# Designing a nanobody against UPF0235 protein GX455_09535

Target, UPF0235 protein GX455_09535 from Phycisphaerae: MIRSGSEQSDSPALLTVKVVPGSSRTQVAGKLGDMIKIKIAAPPEKGKANECLIDFLSETLGCRRHDIQLVRGQSQPVKQLQIAGLSLETIRQRLGLPNAD

Starting nanobody, numbered sequentially along the chain: QVQLQQSGGGLVQAGGSLRLSCAASGRTLRYFVIGWFRQAPGKEREFVGGIDWDDGSTTYADSVRGRFTISRDDAKATVYLQMNSLKPEDTAVYYCATRPLGITSTSSSYFAIWGQGTQVTVSS

The two are predicted to dock like this:
Amino acid sequence: MIRSGSEQSDSPALLTVKVVPGSSRTQVAGKLGDMIKIKIAAPPEKGKANECLIDFLSETLGCRRHDIQLVRGQSQPVKQLQIAGLSLETIRQRLGLPNAD
Amino acid sequence: QVQLQQSGGGLVQAGGSLRLSCAASGRTLRYFVIGWFRQAPGKEREFVGGIDWDDGSTTYADSVRGRFTISRDDAKATVYLQMNSLKPEDTAVYYCATRPLGITSTSSSYFAIWGQGTQVTVSS
């Protein structure tokens, strides 16, 4: 689906996440409304948790780190990221939260 | 992007053994569970077993527990399915697939990236 006519526009997807830092493992913890809750295995120190989040998304989504930009919430638990080259539907599917609704 | 390349498989007599391989191309599997599924003719795809890449823990379907073993080789980014004491009812196309950590379901709908499949045929 992602490779066969999905939205590959120059409009990056806007992903809203709620980060729980200081966890034992980095993993998706579920949905919270339209947000995705993510546990982060890094201290709450803002530079470390943000770096870990971007690394997790890059690896899990299969995109490059520079395709991911943290655009809001650098020092807050709720963050917004722009992700180039992937639709929000594909992002949710790859995070194990298919948006079948 | 992770891509999965399968190898192994083939024809074996009942009681025999085979090892399937599932090699990932990409950087890391540390955020993934790698699962094995199989589909016999006329049947639905079923979960066989899985491995949490990070901590190495494994789970198995009841039908294969004690006979199949999942292992990994970190350096080769490869997961193995060792199948022992094979029975004709193990005949199927076997698939490896990945899902991210945090999901506990074994439903195939949670697995986004799939290998191409390999045929295993067990003759009596």

Every structure and change in binding described here is a prediction, not a measurement.

## 1. Tyr31Arg + Pro100Asp

True or false: the Tyr31Arg + Pro100Asp variant is predicted to bind less tightly than the starting nanobody, our reference until a variant betters it. True, by a wide margin.

In the binder's CDR1, Tyr31 lies against target Thr26, Phe56 and Glu59 and hydrogen-bonds to target Asp55. Pro100, in CDR3, rests on target Leu95 and Gly96. The variant has no reliable modelled pose, perhaps because charges replace two rings suited to close packing.

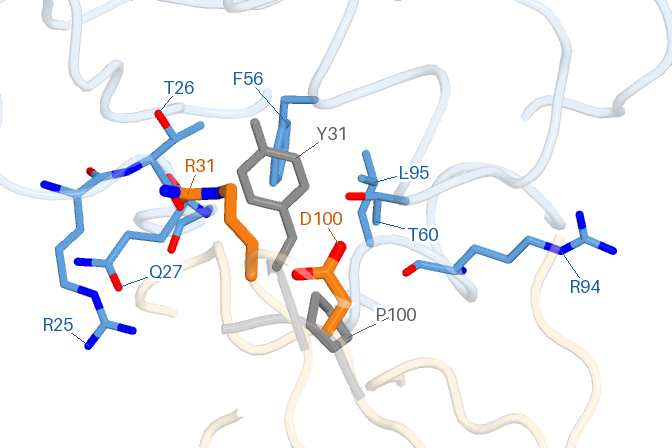
Tyr31Arg + Pro100Asp laid onto the reference pose near target Thr26, Phe56 and Leu95, with old side chains gray, new ones orange and target residues blue. Dashes in these pictures mark polar contacts in a single prediction; only those that persist from model to model count as bonds in the text.

## 2. Gly102Tyr + Ala112Gly

Would the Gly102Tyr + Ala112Gly variant be expected to lose grip on the target? Yes, its predicted grip loosens greatly.

In the reference CDR3, Gly102 only grazes target Gln27 and Val28, while Ala112 sits against target Gln93. One mutation adds a ring and the other removes a methyl group. With no dependable pose, the contacts cannot show which matters.

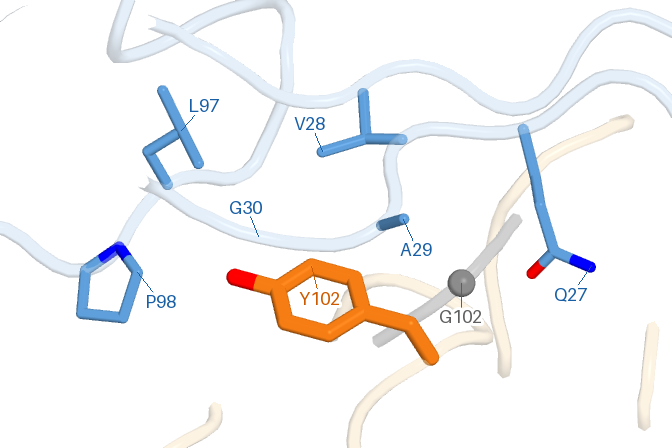
Gly102Tyr beside target Gln27, Val28 and Leu97.

## 3. Phe32Tyr + Asp54Lys

Up, down or flat: where does Phe32Tyr + Asp54Lys send predicted binding? Sharply down.

Binder Phe32 (CDR1) leans on target Thr60, and Asp54 (CDR2) forms a salt bridge with target Arg25. Lysine could repel that arginine, and tyrosine adds a hydroxyl to accommodate. Either may contribute, but the variant's placement is too uncertain to tell.

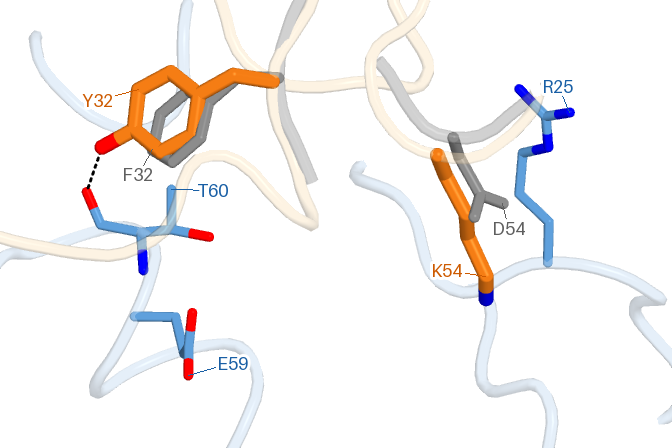
Phe32Tyr + Asp54Lys with target Arg25, Glu59 and Thr60.

## 4. Asp52Asn + Leu101Ile

Could Asp52Asn + Leu101Ile boost predicted affinity? No, it likely reduces it.

Binder Asp52 (CDR2) also pairs with target Arg25, and asparagine lacks the charge for that salt bridge. Leu101 (CDR3) brushes target Arg25 through Val28, and isoleucine moves its branch nearer the backbone. No convincing pose emerges, so the lost charge is only a plausible cause.

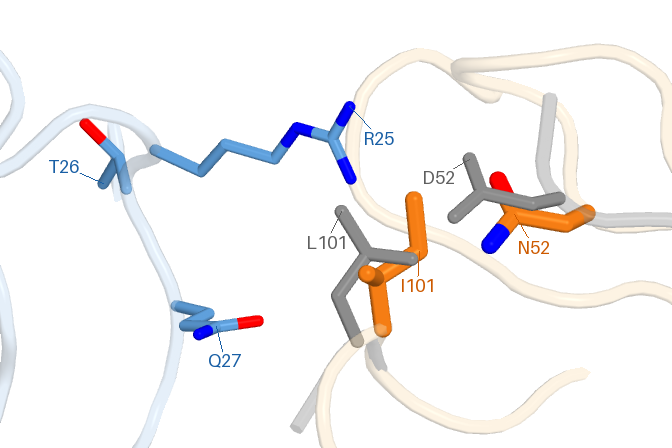
Asp52Asn + Leu101Ile with target Arg25, Thr26 and Gln27.

## 5. Ile103His + Ala112Gln

True or false: Ile103His + Ala112Gln weakens computed binding. True, it falls below the reference.

Binder Ile103 skims target Gly96 and Leu97, and Ala112 meets target Gln93. Both CDR3 positions become more polar, and 112 also grows. That may suit this edge poorly, though the new contacts cannot be placed with confidence.

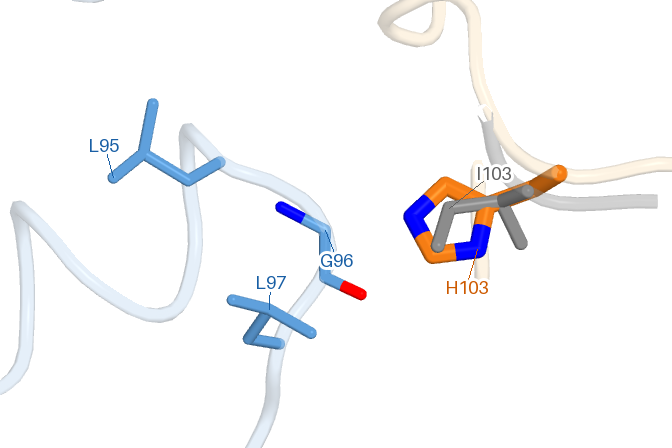
Ile103His near target Leu95, Gly96 and Leu97.

## 6. Tyr31Asp + Pro100Ala

If Tyr31Asp + Pro100Ala were made, would its modelled grip loosen? Yes, severely.

Aspartate cannot cover target Thr26 and Phe56 as the binder's tyrosine does, and it brings negative charge toward target Asp55 and Glu59. Alanine gives up proline's rigidity beside target Leu95. Both are possible reasons why the variant finds no settled pose.

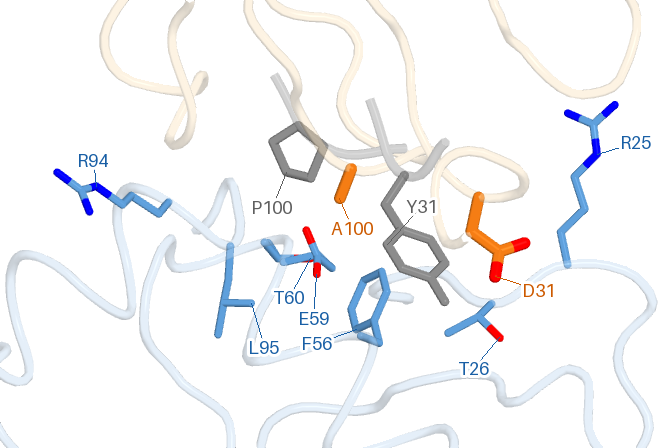
Tyr31Asp + Pro100Ala with target Thr26, Phe56, Glu59 and Leu95.

## 7. Thr28Ser + Val33Thr

Does Thr28Ser + Val33Thr move predicted binding up, down or not at all? Up, and this variant becomes the reference.

In CDR1, Ser28 touches target Glu59 more lightly than threonine does, and position 33 has no lasting target contact either way. Nearby, binder Arg27 now packs against target Gly62 and hydrogen-bonds to the Cys63 backbone, while binder Tyr31 adds packing with target Asp55. Binder Pro100 leaves target Gly96. The benefit may be indirect, through how CDR1 settles.

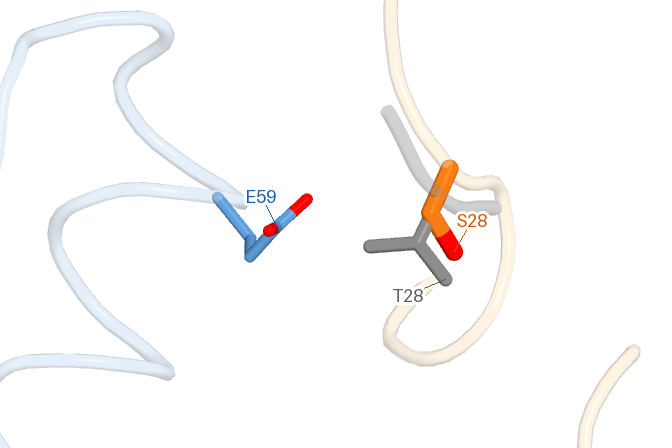
Thr28Ser beside target Glu59.

## 8. Asp54Leu + Thr106Val

Might Asp54Leu + Thr106Val raise the computed affinity? No, it lowers it.

Binder Leu54 replaces the salt bridge to target Arg25 with packing. Position 106, in CDR3, makes no regular target contact before or after. Binder Pro100 gains target Thr60, while binder Leu101 loses its packing on target Gln27. These exchanges do not single out a cause.

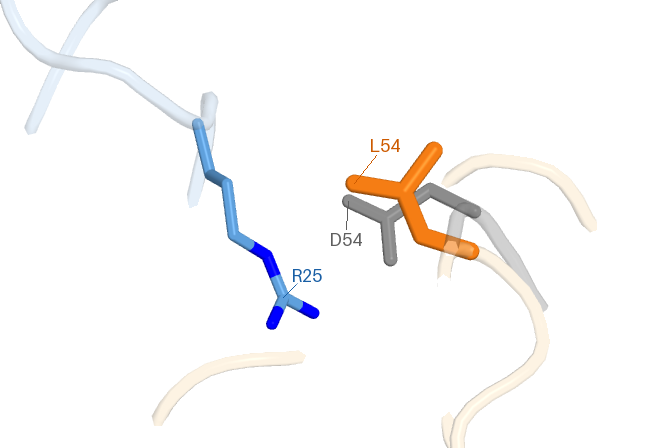
Asp54Leu beside target Arg25.

## 9. Tyr31Arg + Gly102Ala

True or false: Tyr31Arg + Gly102Ala is predicted to bind less tightly than the reference. True, much less tightly.

Arginine might seem a match for target Asp55 and Glu59, but it removes the binder's ring from target Thr26 and Phe56. Ala102 adds a methyl near target Gln27 and Val28. No trustworthy pose results, and the lost tyrosine is a suspect shared with variants 1 and 6.

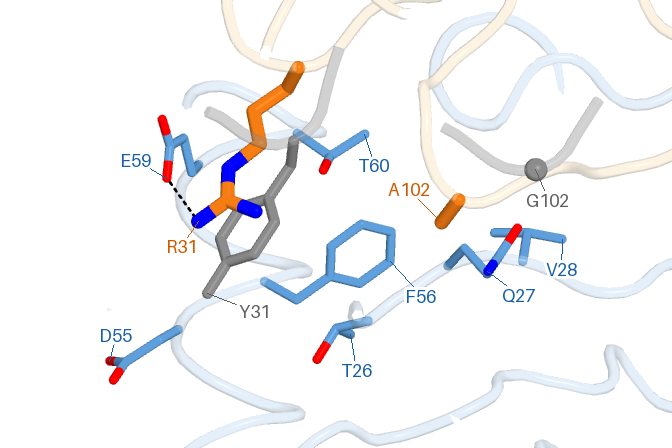
Tyr31Arg + Gly102Ala with target Thr26, Val28, Asp55, Phe56 and Glu59.

## 10. Arg27Tyr + Asp54Trp + Pro100Leu + Leu101Asn

Would Arg27Tyr + Asp54Trp + Pro100Leu + Leu101Asn loosen the predicted grip? Yes, drastically.

All the mutated binder residues have target partners in the reference. Arg27 meets Gly62 and Cys63, Asp54 pairs with Arg25, and Pro100 rests on Arg94 and Leu95. Leu101 lies against Gln27 and shares a backbone hydrogen bond with Val28. With every CDR altered and the pose unresolved, no single cause stands out.

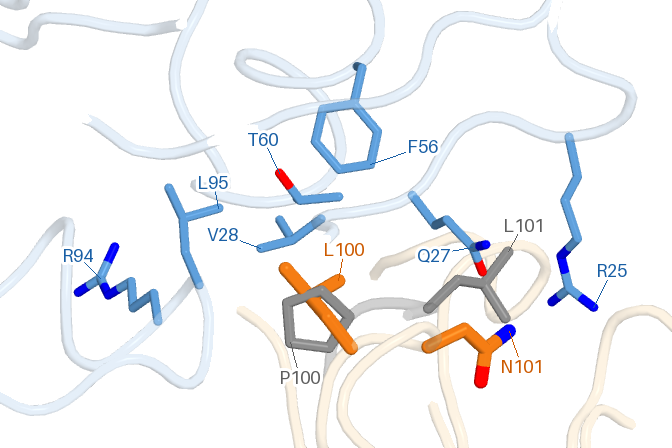
Pro100Leu + Leu101Asn with target Gln27, Val28, Arg94 and Leu95.

## 11. Tyr31Asn + Gly102Pro

Up, down or flat: what is the expected effect of Tyr31Asn + Gly102Pro on binding? Steeply down.

Asparagine can hydrogen-bond, but it lacks the broad face that binder Tyr31 offers target Thr26 and Phe56. Proline constrains CDR3 beside target Gln27 and Val28. The pose is again uncertain, hinting that polarity alone is not enough at 31.

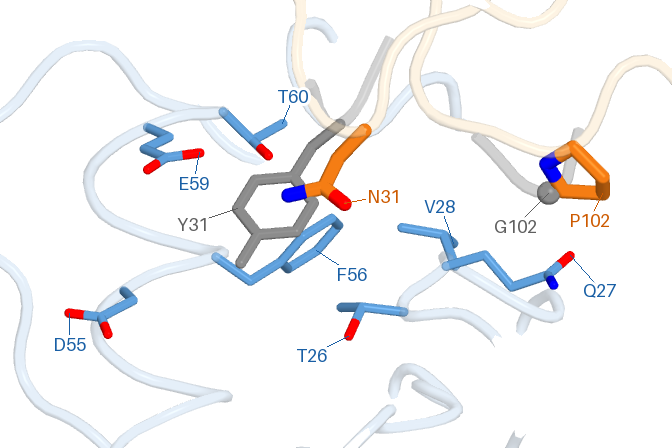
Tyr31Asn + Gly102Pro with target Thr26, Gln27, Val28 and Phe56.

## 12. Asp54Leu + Ser107Gly

Could Asp54Leu + Ser107Gly strengthen modelled binding? Yes, and it becomes the new reference.

Binder Leu54 again trades a salt bridge for packing on target Arg25, while position 107 in CDR3 has no stable target contact as either residue. Binder Gln1, in the framework, gains contact with target Gly62, and binder Arg27 forms a salt bridge with target Glu59.

Variant 8 also carries Leu54, so the partner mutations account for the different outcomes. Glycine may help CDR3 adjust, but the contacts do not establish that.

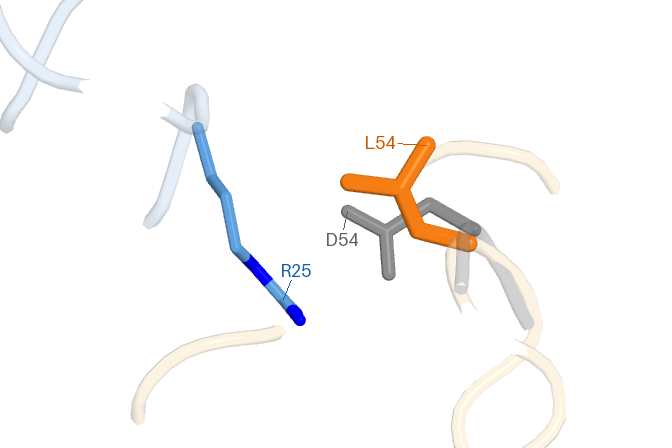
Asp54Leu next to target Arg25.

## 13. Tyr31Glu + Phe32Thr

True or false: Tyr31Glu + Phe32Thr has a lower predicted affinity than the reference. True, far lower.

Binder Tyr31 spans target Thr26, Asp55, Phe56, Glu59 and Thr60, with binder Phe32 also on Thr60. The variant strips both rings from this largely helical patch and puts an acid near two target acids. That could explain why it has no credible pose.

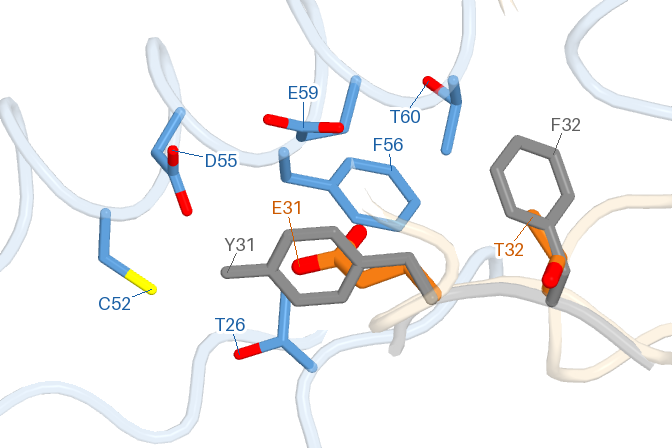
Tyr31Glu + Phe32Thr laid onto the reference pose near target Asp55, Phe56, Glu59 and Thr60.

## 14. Leu54Gln + Tyr110Ile

Is the Leu54Gln + Tyr110Ile variant expected to lose grip? Yes, a great deal.

Binder Gln54 exchanges packing on target Arg25 for a hydrogen bond to the target Thr26 backbone. In CDR3, Tyr110 rests on target Pro98, whereas isoleucine only grazes Gly96. Binder Arg27 loses its bonds to target Glu59 and Cys63, and binder Gln1 leaves target Gly62. Aromatic rings pack well against proline, so losing Tyr110 may contribute.

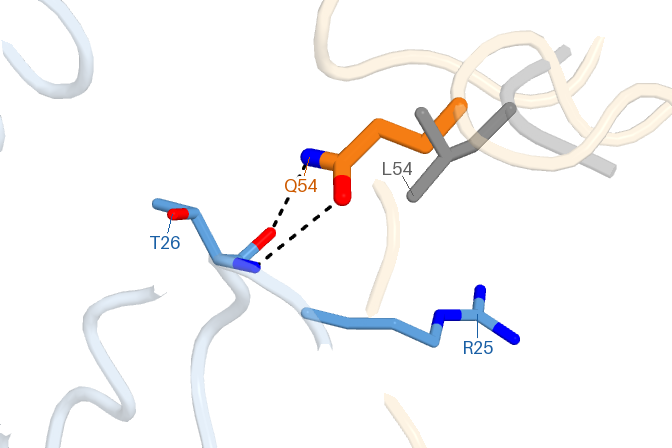
Leu54Gln with target Arg25 and Thr26.

## 15. Tyr110Gln + Ala112Trp

Does computed binding go up, go down or stay flat with Tyr110Gln + Ala112Trp? It goes far down.

The binder again loses the ring that lies on target Pro98. Tryptophan may also crowd target Arg94, where the small Ala112 sits in the reference. Both ideas remain inferences, since the variant cannot be positioned reliably.

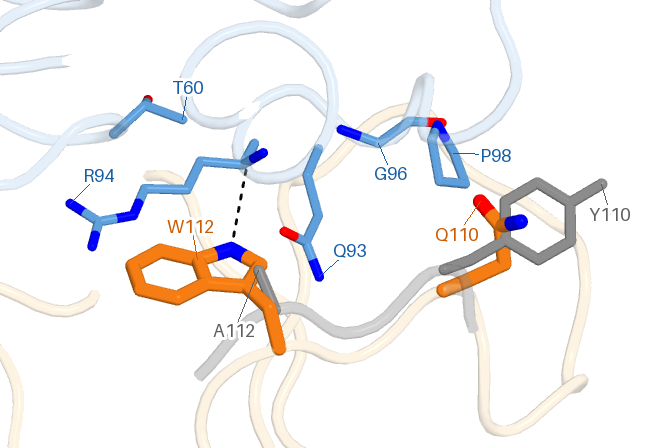
Tyr110Gln + Ala112Trp with target Gln93, Arg94 and Pro98.

## 16. Phe32Leu + Leu54Gln + Leu101Phe + Gly102Tyr

Could Phe32Leu + Leu54Gln + Leu101Phe + Gly102Tyr increase predicted affinity? Yes, and it takes over as the reference.

Where glycine makes only glancing contact, binder Tyr102 packs against target Gln27, Val28, Phe56 and Leu95 and hydrogen-bonds to the Leu95 backbone. A ring with a polar tip seems well suited to this mostly nonpolar patch. Binder Phe101 covers target Arg25, Thr26 and Gln27, giving up leucine's backbone bond with Val28. Binder Leu32 reaches target Glu59 as well as Thr60, and Gln54 keeps the packing on target Arg25.

Binder Ser28 gains a hydrogen bond to target Glu59, and the binder's Arg30 backbone bonds to target Arg25 and Glu59. In exchange, binder Arg27 loses its salt bridge and its Cys63 bond, and binder Gln1 its bond to target Arg94.

The gain belongs to the combination. Tyr102 and Gln54 appear in the weaker variants 2 and 14, so their value seems to depend on the accompanying mutations.

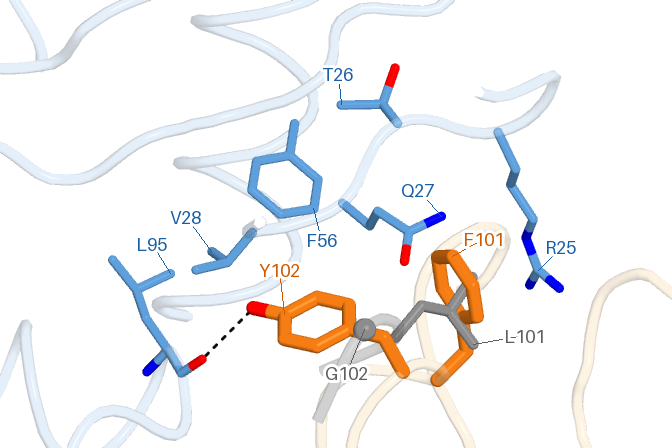
Leu101Phe + Gly102Tyr with target Arg25, Gln27, Val28, Phe56 and Leu95.

## 17. Leu32Phe + Gln54Ala + Tyr102Gly + Ser109Glu

True or false: Leu32Phe + Gln54Ala + Tyr102Gly + Ser109Glu weakens modelled binding. True, and greatly.

Binder Gly102 abandons target Phe56 and Leu95, Phe32 keeps only target Thr60, and Ala54 scarcely reaches target Arg25. In CDR3, Glu109 packs against target Pro98, whereas serine brushes Gln93.

The pose shifts, and binder Arg30 and Tyr31 lose their backbone bonds to the target. Their new bonds to target Asp55, a salt bridge and a hydrogen bond, apparently cannot compensate. Losing Tyr102 is a plausible contributor, though it is not tested alone.

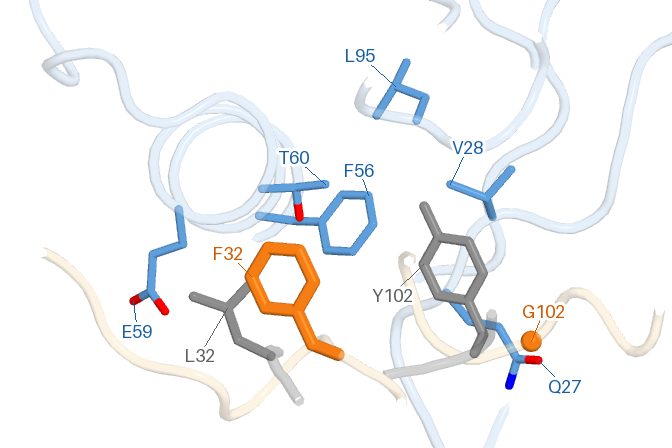
Tyr102Gly + Leu32Phe with target Val28, Phe56, Glu59, Thr60 and Leu95.

## 18. Leu32Met + Phe101Asp

Would Leu32Met + Phe101Asp be predicted to lose grip on the target? Yes, its grip loosens, and the reference stays.

Binder Met32 keeps target Thr60 but loses Glu59. Binder Asp101 swaps packing across target Arg25, Thr26 and Gln27 for a salt bridge to Arg25. The binder's Asp55 also pairs with that arginine and Tyr31 gains packing on the target's Asp55, but binder Arg30 loses its backbone bond to Arg25. Extra charge pairs at an exposed arginine may be worth less than the packing they replace.

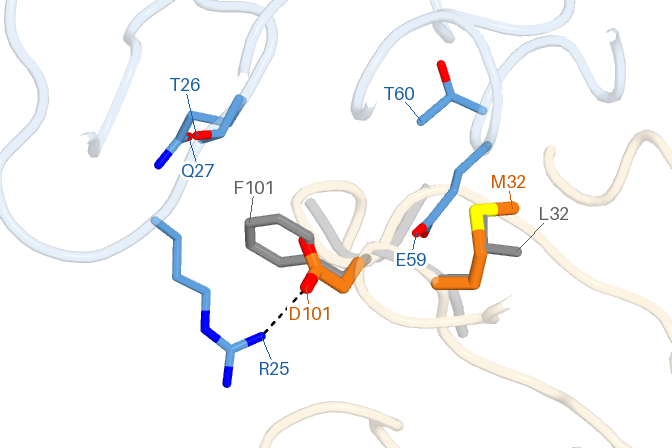
Phe101Asp + Leu32Met with target Arg25, Thr26, Gln27, Glu59 and Thr60.

## What the target wants from a binder

The best design is variant 16, which has a confidently modelled interface and far better predicted binding than the start. It carries Thr28Ser + Phe32Leu + Val33Thr + Asp54Gln + Leu101Phe + Gly102Tyr + Ser107Gly.

Final nanobody: QVQLQQSGGGLVQAGGSLRLSCAASGRSLRYLTIGWFRQAPGKEREFVGGIDWQDGSTTYADSVRGRFTISRDDAKATVYLQMNSLKPEDTAVYYCATRPFYITSTGSSYFAIWGQGTQVTVSS

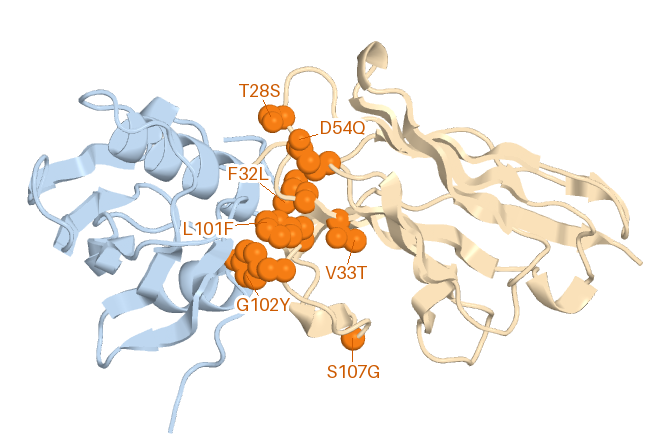
The final complex, with the target pale blue, the binder pale orange and side chains that differ from the start as orange spheres.

Because mutations always come in groups, each preference is an inference. The predictions favor aromatic rings at binder positions 31, 101 and 102. Tyr31 covers target Thr26, Phe56 and Glu59, Phe101 lies along target Arg25 to Gln27, and Tyr102 reaches target Val28, Phe56 and Leu95. Around target Glu59 and Thr60, they favor leucine at 32, with hydrogen bonds to Glu59 from binder Arg27, Ser28 and the backbone of 30 and 31.

At target Arg25, the favored binder keeps the Asp52 salt bridge, while position 54 can be uncharged and simply pack. Elsewhere in CDR3 it retains Pro100 against target Thr60, Ile103 against Gly96, a small Ala112 against Arg94, and tyrosine at 110.

The predictions argue against charged or small polar residues at 31, a positive charge at 54, replacing Pro100, Tyr110 or Ala112, and trading broad packing for additional salt bridges.